The surface that the binder covered was a patch of strands and loops, rich in acidic side chains and interspersed with aromatic and other nonpolar ones. It belonged to an HNH domain-containing protein from a Bacteroidota bacterium, and the binder was a nanobody, a single antibody domain that contacts its target mainly through three loops, CDR1 to CDR3. Every structure and every binding outcome described here was computed by a model; none was measured in a laboratory.

Target sequence: MKENDFLCPQCRGQLKPNNKIIFSVKTKDGSVGLMLLSPHLGEYSVVKHKSFKLIDGEHLEVYCPICHENLGDQHEHKDLAKVLMINGEDKEYEIVFSLIVGQKCTYKVLGEDVEPFGEDADEYFNFWGEAPAY

Starting nanobody sequence: QVQLQESGGGLVQPGGSLRLSCAASGSLSRSYLMGWYRQTPGNQRELVATISSGGTINYADSLKGRFTISRENAENTVYLQMNSLKPEDTAIYYCKYRTFSRRQPGLEYWGQGTQVTVSS

The predicted pose of the binder on its target:
């Protein structure tokens, strides 16, 4: 069965080599590490080395581990990041997710259609409307 | 311009069941989140369950296994099946309709609420 592929928006490198999406991450205090995330939208489990500490509510910098592009979407919202997803029917989506540790929200975007995931999906109500991000 | 019509609330004994309905009409969005929230006096509305236009379902962690949200696609209606009801489930249950659209304002609509009372 063909599963979803996840790509860096800049280099289109495959971010899911073995059933986990891999990001390079930098915390507010400058610590760096790898985060392995579930490829299933709406699941928010995180695998990381135990020495790499994440603090709920902290804004992370998230990077492509291949080309080092910052995945934050500064043009639209400072607290959100974006990757690409190709589903089993070869449709390409934008996957928008939170840079805030502990926020459980993900958005699958195709053209004008936005499908929200997660219990915190209401957190970015104004992002999808006229109110600007701060 | 979305109107929400809620129904199905009422008085029920502990252990009983109720099915709430919320029908949406008007200028409906292709991308939306519909669902149920509940509120007791003096408290904030709390999430019960949501279902998206794409069929993605989310439940509040605290309501494990007793409540089921579903959708009737042809009628723009969502249902909340509440089983094994307990006195602490007594609340006003509100239907919510939230739109999502790329580059358009997000809009939020609430129903007027339906009372659910669980008591012997």
């Amino acid at each position: 069965m063909k599963e979803n592929d996840f790509l860096c928006p800049q280099c289109r490198g495959q971010l899911k080599p073995n059933n986990k999406i891999i990001f390079s991450v930098k915390t507010k205090d400058g610590s760096v590490g790898l985060m392995l995330l579930s490829p299933h939208l709406g699941e928010y489990s995180v695998v990381k080395h135990k020495s790499f500490k994440l603090i709920d509510g902290e804004h992370l910098e998230v990077y492509c581990p291949i080309c080092h592009e910052n995945l934050g979407d500064q043009h639209e919202h400072k607290d959100l990041a974006k990757v690409l997803m190709i589903n089993g029917e070869d449709k390409e989506y934008e996957i928008v997710f939170s840079l805030i540790v502990g926020q459980k929200c993900t958005y699958k975007v195709l053209g004008e259609d936005v499908e929200p995931f997660g219990e915190d999906a209401d957190e970015y109500f104004n992002f999808w409307g006229e109110a600007p991000a701060y | 311009q979305v109107q929400l019509q809620e129904s199905g609330g009422g008085l029920v004994q502990p252990g009983g069941s109720l099915r709430l309905s919320c029908a949406a009409s008007g200028s409906l969005s292709r991308s939306y989140l519909m669902g149920w929230y509940r509120q007791t006096p003096g408290n904030q509305r709390e999430l019960v369950a949501t279902i998206s236009s794409g069929g993605t379902i989310n439940y509040a962690d605290s309501l494990k296994g007793r409540f089921t949200i579903s959708r009737e696609n042809a009628e723009n209606t969502v249902y909340l099946q509440m089983n094994s009801l307990k006195p602490e489930d007594t609340a006003i249950y509100y239907c919510k309709y939230r739109t999502f659209s790329r580059r358009q304002p997000g809009l939020e609509y609430w129903g007027q609420g339906t009372q659910v009372t669980v008591s012997s």

Residues are numbered sequentially along each chain. In the modelled starting complex, the target's acidic residues met several basic ones from the binder: Arg30 paired with Asp113, Lys96 and Arg98 with Asp122, and Arg102 with Glu76 and Glu94. Between these charged contacts, the binder's Leu33 and Phe100 lay against less polar ground that included the target's Pro116. The binder's Ser52 and Thr56 hydrogen-bonded to Glu115. Two acidic binder residues, Asp61 and Glu108, sat close to target acids, Glu119 and Asp122 respectively. This starting design was the first current lead.

The first candidate carried R98P in CDR3, and it was predicted to underperform the current lead by a wide margin. Arg98 had formed a salt bridge with the target's Asp122 and had also rested against Phe125. The model could not place the proline variant reliably, so its new contacts are unknown. Proline has no charge with which to answer Asp122, which probably contributed to the loss.

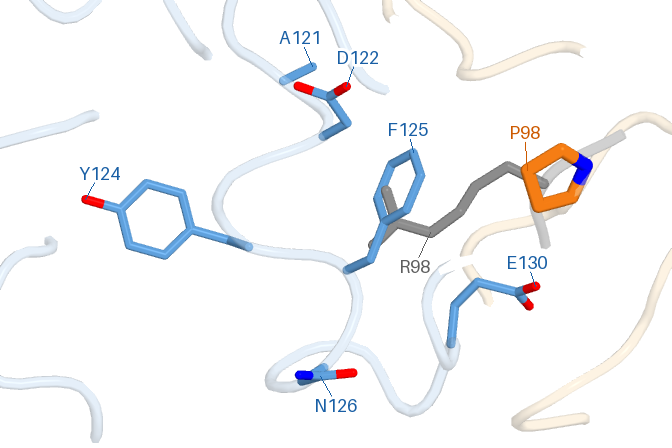
Close-up of R98P, with the old side chain in gray, the new one in orange and the target's residues, including Asp122 and Phe125, in blue. Only one of the repeated predictions is pictured each time, with dashes for its possible hydrogen bonds; the description keeps to bonds found in a majority of the models.

With S31A introduced into CDR1, binding to the target was predicted to weaken greatly. The side chain of Ser31 had hydrogen-bonded to the backbone of the target's Val114 while also touching that residue. No trustworthy arrangement emerged for the variant. Alanine is similarly small but lacks the hydroxyl group, so the missing hydrogen bond is the likeliest reason.

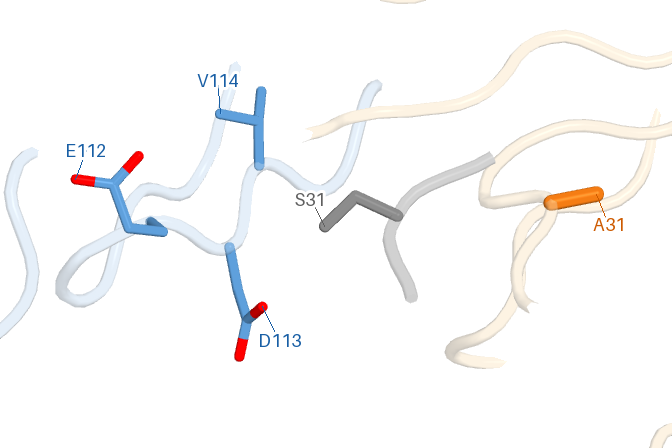
Close-up of S31A, laid onto the earlier design's pose, with the target's Glu112, Asp113 and Val114.

With S31A/F100A applied to the lead, binding was expected to go down sharply. Ser31 had held the backbone of Val114, as before, while Phe100 in CDR3 had filled a hollow among the target's Tyr107, Val114, Pro116 and Trp128. The variant's pose was again too uncertain to read. Alanine gives up most of phenylalanine's nonpolar surface, but S31A had already been predicted to be very damaging alone, so this pair could not show what F100A did.

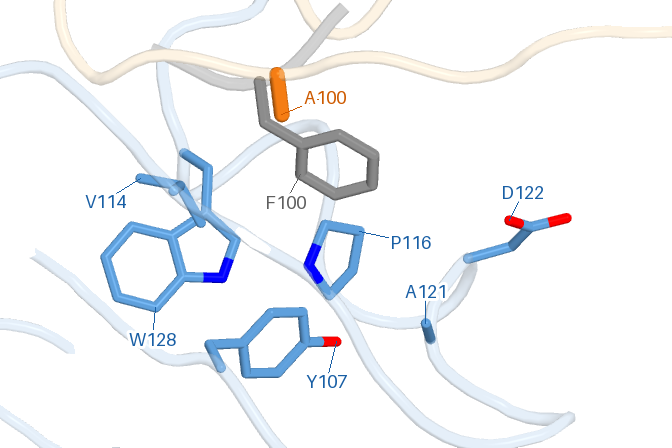
Close-up of F100A, with target residues including Tyr107, Val114, Pro116 and Trp128.

Summed up in a word, S52R/Q104F was predicted to be worse, and by a large margin. Ser52 in CDR2 had hydrogen-bonded to the target's Glu115 and touched Pro116; Gln104 in CDR3 had made only marginal contact with Trp128 and Gly129. The substituted complex could not be modelled with confidence. An arginine near Glu115 might look favorable on charge alone, so charge does not explain the result. The much greater size of arginine may have been the problem, though Q104F could also have contributed.

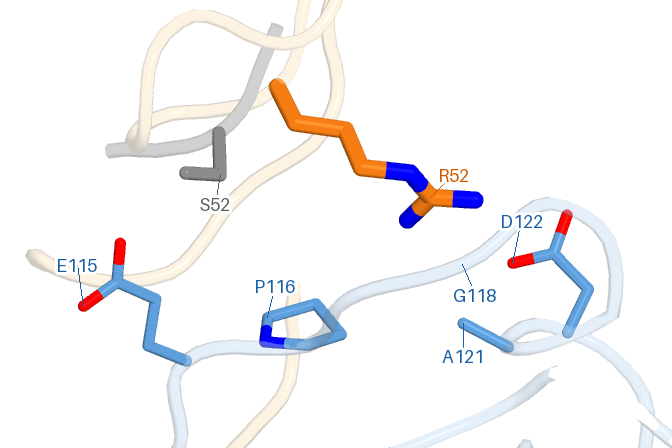
Close-up of S52R, with target residues including Glu115, Pro116 and Asp122.

The next candidate carried N58Y/F100D, and it was predicted to fall far short of the current lead. Asn58 in CDR2 had lain against the target's Glu119, and Phe100 had occupied its largely nonpolar hollow. The model offered no dependable view of either replacement. Aspartate would bring a negative charge to a place where phenylalanine had offered an aromatic ring, a plausible source of trouble, but the pair did not separate the two effects.

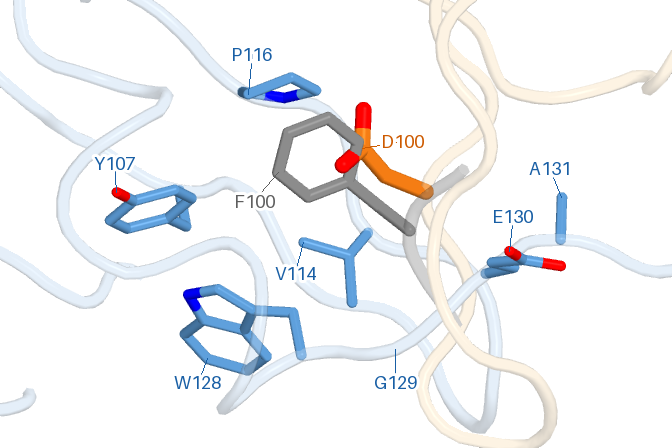
Close-up of F100D, with target residues including Tyr107, Val114, Pro116 and Trp128.

With N58H/R102Y introduced into the binder, binding to the target was predicted to improve plainly. His58 kept the contact with the target's Glu119. At position 102, in CDR3, the arginine's salt bridges with Glu76 and Glu94 disappeared, along with its contacts to Val109 and Trp128, and the new tyrosine lay against Glu112 instead. The neighboring Arg103 now reached Trp128. The contacts listed do not make the gain obvious, since two salt bridges were given up, and neither substitution can be credited separately. Both were carried forward in the new current lead.

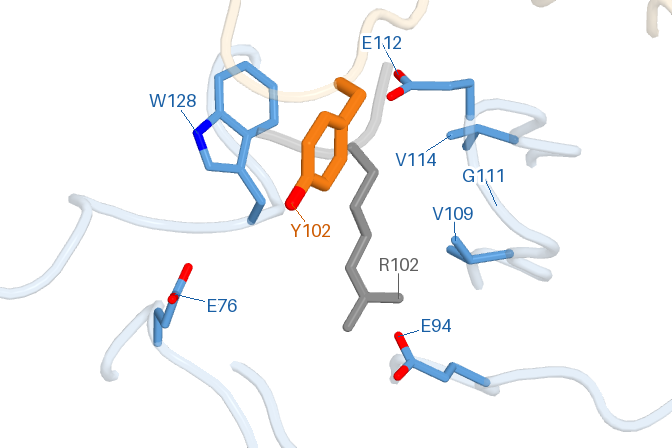
Close-up of R102Y, with target residues including Glu76, Glu94, Glu112 and Trp128.

With L33I/G106N applied to this lead, binding was expected to drop by a large amount. Leu33 in CDR1 had rested on the target's Pro116, and Gly106 in CDR3 had joined its backbone to that of Phe125 through a hydrogen bond. The model did not settle on a reliable pose. Leucine and isoleucine are similar in size and polarity, so the bulkier, polar asparagine in place of glycine is the more likely culprit, although this was not tested alone.

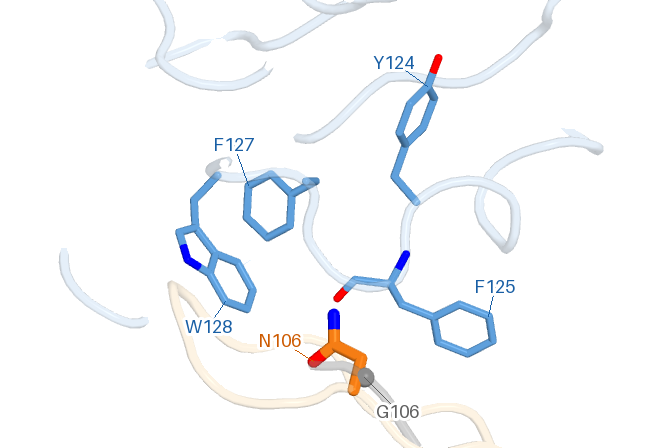
Close-up of G106N, laid onto the earlier design's pose, with the target's Tyr124, Phe125, Phe127 and Trp128.

In a word, R30Q was predicted to be worse, by a plain rather than a drastic margin. Arg30 in CDR1 had formed a salt bridge with the target's Asp113; Gln30 kept only a marginal contact there. Tyr102 of the binder gained a contact with Trp128, but this evidently did not compensate in the model. Glutamine is polar but uncharged, so the lost charge pairing is a natural explanation.

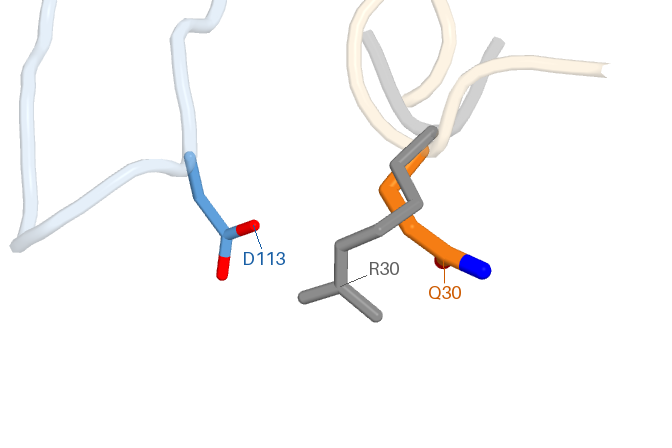
Close-up of R30Q, with the target's Asp113.

The next candidate carried S101N, and it was predicted to match the current lead. Ser101 in CDR3 had sat at the fringe of the interface, near the target's Phe127 and Trp128, and Asn101 stayed near Trp128 only. Elsewhere, Tyr102 picked up contact with Trp128 while Arg98 lost a hydrogen bond to the backbone of Asp122. One small polar side chain had replaced another, which fits the absence of any clear change. With no predicted advantage, the substitution was not carried forward.

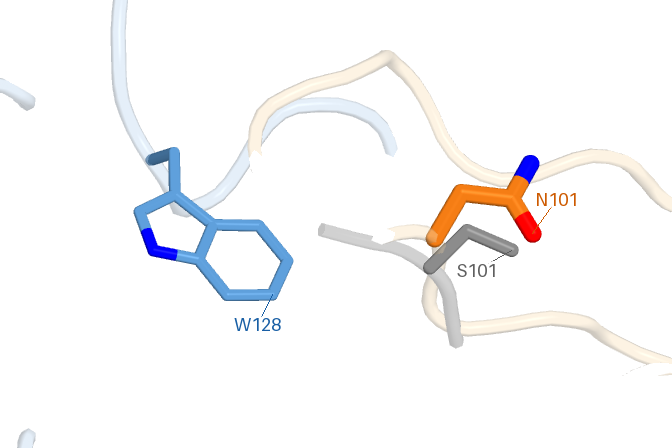
Close-up of S101N, with the target's Trp128.

With S52F/G55A introduced into CDR2, binding to the target was predicted to weaken greatly. Ser52 had still been hydrogen-bonding to the target's Glu115 and touching Pro116, while Gly55 had lain at the edge of Glu115. The variant's contacts could not be resolved. Phenylalanine, like the arginine tried earlier at position 52, is far larger than serine, so a shortage of room is a reasonable inference, but again a second substitution clouds it.

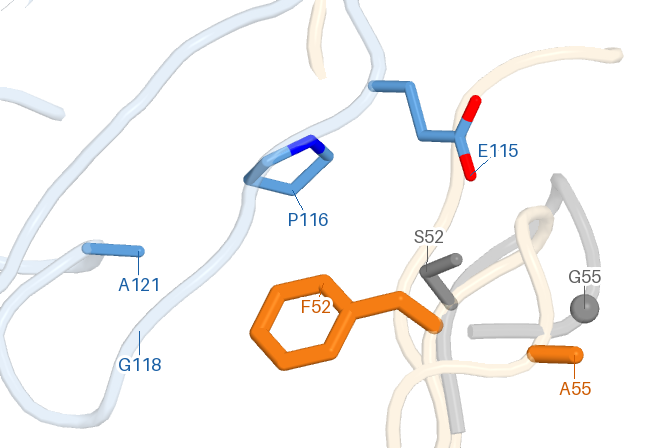
Close-up of S52F/G55A, with the target's Glu115, Pro116, Gly118 and Ala121.

With G54E applied to the lead, binding was expected to go down sharply. Gly54 in CDR2 had made slight contact with the target's Glu115. How the glutamate would have sat could not be determined, but it would place a second negative charge near an acidic target residue, and repulsion between like charges probably counted against it.

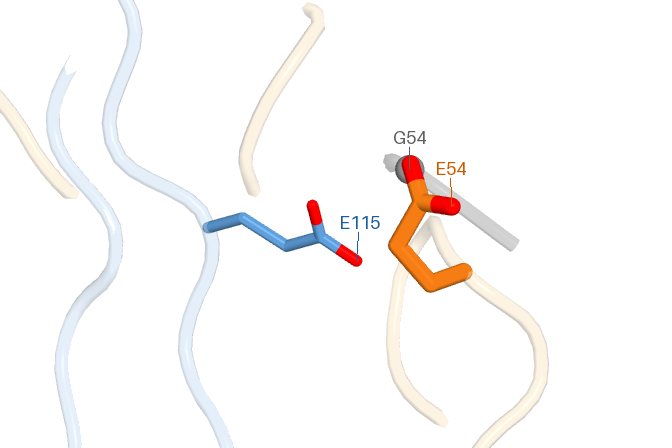
Close-up of G54E, with the target's Glu115.

In a word, S101W/G106V was predicted to be much worse. Ser101 had made only light contact with the target's Phe127 and Trp128, whereas Gly106 had shared a backbone hydrogen bond with Phe125. No credible pose was available for the pair. Both new side chains are considerably bulkier than the old ones, which may have disturbed a closely fitted stretch of CDR3, but the two effects cannot be told apart.

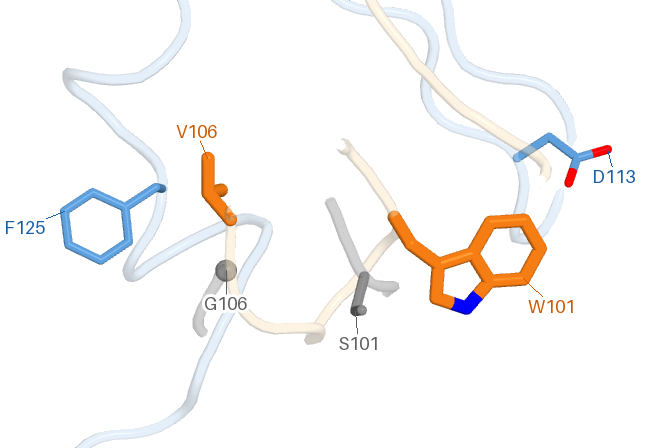
Close-up of S101W/G106V, with the target's Asp113 and Phe125.

The next candidate carried R103M/G106A, and it was predicted to underperform the current lead by a wide margin. Arg103 had lain against the target's Trp128, and Gly106 had kept its backbone link to Phe125. The model left the new arrangement unresolved. Methionine is flexible and uncharged, so it may have been a poor substitute for arginine, but the contacts do not show which substitution was responsible.

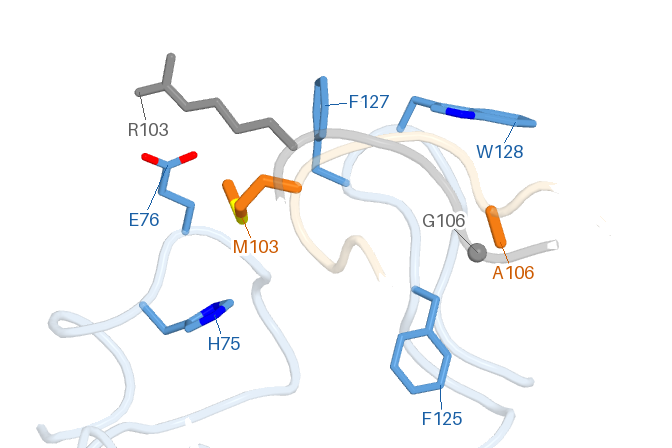
Close-up of R103M/G106A, with target residues including His75, Glu76, Phe125 and Trp128.

With R103Y introduced into the binder, binding to the target was predicted to improve plainly. Tyr103 kept the arginine's contact with the target's Trp128 and added one with Glu112. Its neighbor Tyr102 gained a hydrogen bond to His75, a backbone-to-backbone hydrogen bond with Glu112 and contact with Val114. An aromatic side chain is well suited to lying against tryptophan, which may have helped. Here the substitution stood alone, so the predicted gain belonged to it, and R103Y joined the current lead.

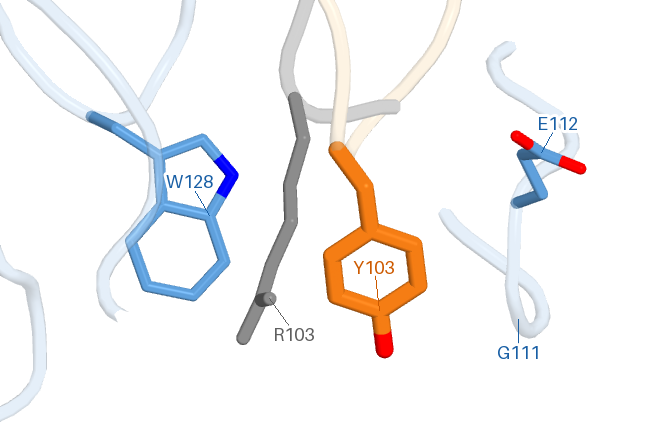
Close-up of R103Y, with the target's Gly111, Glu112 and Trp128.

With F100P/Y103M applied to the new lead, binding was expected to fall by a large amount. Phe100 had been touching the target's Tyr107, Val114, Pro116 and Phe127, and Tyr103 had rested on Glu112 and Trp128. The replacements had no reliably predicted position. Each removed an aromatic ring from CDR3, a likely cost, though the share due to each is unknown.

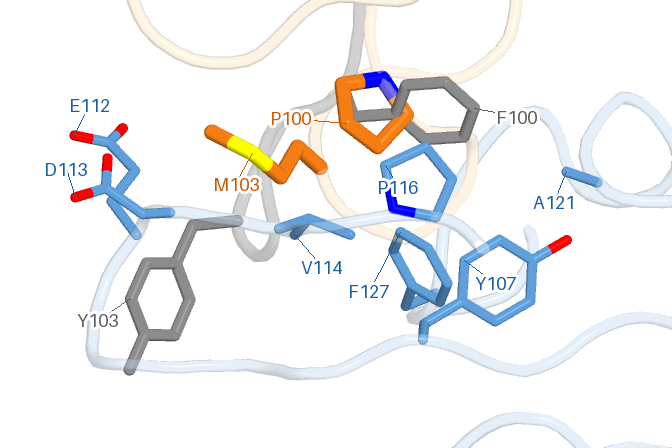
Close-up of F100P/Y103M, laid onto the earlier design's pose, with target residues including Tyr107, Glu112, Val114, Pro116 and Phe127.

In a word, S31Y/Y103I was predicted to be much worse. Ser31 had retained its side-chain hydrogen bond to the backbone of the target's Val114, and Tyr103 its contacts with Glu112 and Trp128. The model gave no firm picture of what replaced them. Tyrosine still carries a hydroxyl group but is far bulkier than serine, so size may have mattered at position 31; the loss of the ring at 103 is an equally open possibility.

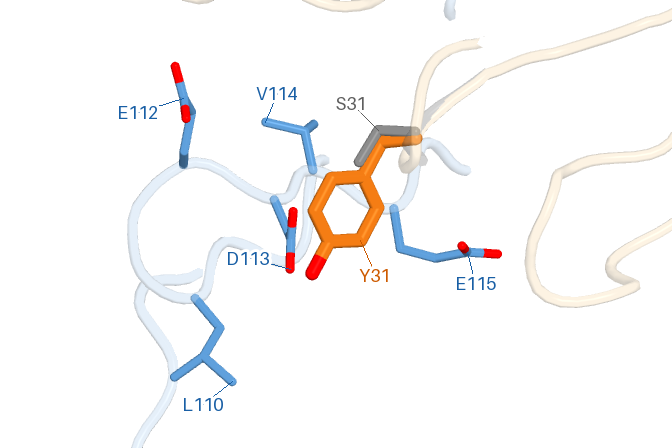
Close-up of S31Y, laid onto the earlier design's pose, with target residues including Glu112, Asp113 and Val114.

The next candidate carried H58Y/G106A, and it was predicted to outperform the current lead by a plain margin. Tyr58 kept the contact with the target's Glu119 and added a hydrogen bond to it. Ala106 preserved the backbone hydrogen bond with Phe125 and also touched that residue. Against this, Tyr37 lost its hydrogen bond to Asp122, and Arg98 its salt bridge with the same residue. The new contacts at both substituted positions may have outweighed those losses, but the gain cannot be divided between them. Both substitutions were carried forward.

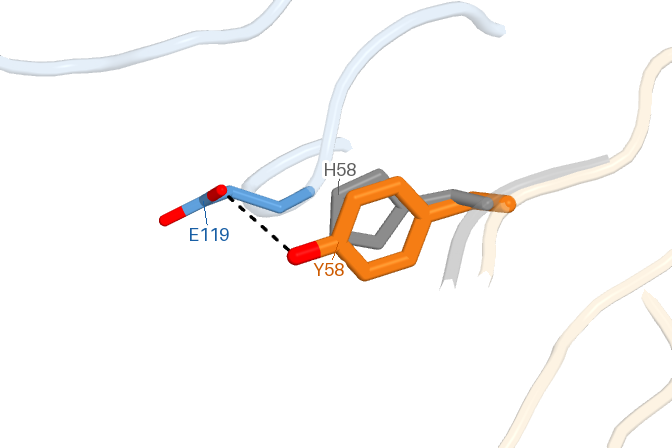
Close-up of H58Y, with the target's Glu119.

That candidate was the best overall. Relative to the starting nanobody it carried N58Y/R102Y/R103Y/G106A, and its binding was predicted to be far stronger.

Best nanobody sequence: QVQLQESGGGLVQPGGSLRLSCAASGSLSRSYLMGWYRQTPGNQRELVATISSGGTIYYADSLKGRFTISRENAENTVYLQMNSLKPEDTAIYYCKYRTFSYYQPALEYWGQGTQVTVSS

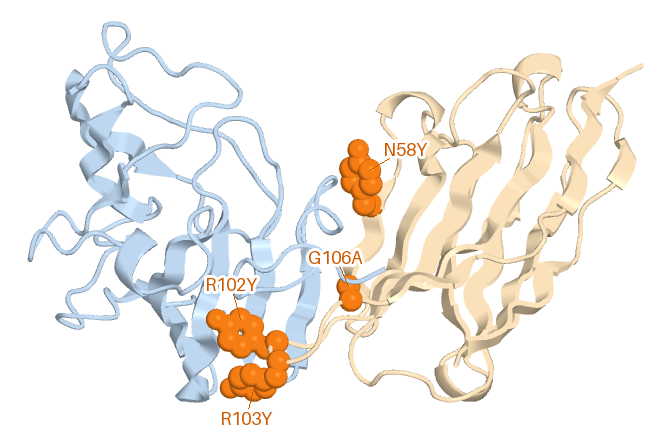
The whole final complex, with the target in pale blue, the binder in pale orange and the side chains that differ from the start shown as orange spheres.

Taken together, the predictions favored a binder that answered this target's acidic surface with well-placed positive charge and hydrogen bonds, and its nonpolar patches with aromatic rings. Arg30 was worth keeping opposite Asp113, since an uncharged glutamine was predicted to be weaker. Arg98 did not tolerate proline in the model, although in the best design it held Asp122 and Tyr124 through hydrogen bonds to their backbones rather than through a salt bridge. Lys96, never varied, still paired with Asp122.

Position 31 favored serine, small and bearing a hydroxyl group: alanine was predicted to be much worse alone, and tyrosine much worse in company. Position 52 also appeared to favor serine, beside Glu115 and Pro116, though both larger replacements were tried alongside other changes. Position 54 was a poor place for a negative charge; the glycine there ended with its own backbone hydrogen-bonded to Glu115.

In CDR3, Phe100 appeared to need its aromatic ring against Val114 and Pro116. Alanine, aspartate and proline all accompanied large predicted losses, but never alone. Tyrosine at 103 was the clearest single gain; methionine and isoleucine there appeared only in poor combinations. Tyr102 finished with a broad set of contacts, including His75 and Glu112, and Tyr58 with a hydrogen bond to Glu119, but both arrived in pairs, so their separate worth remains uncertain.

Position 106 called for a small residue that preserved the backbone link to Phe125. Asparagine and valine accompanied large predicted losses, while alanine appeared in one poor pair and one favorable one. What the predictions advised against, then, was added negative charge facing the acidic residues, bulk where the binder's small residues sat close to the target, and the loss of aromatic rings from the center of CDR3.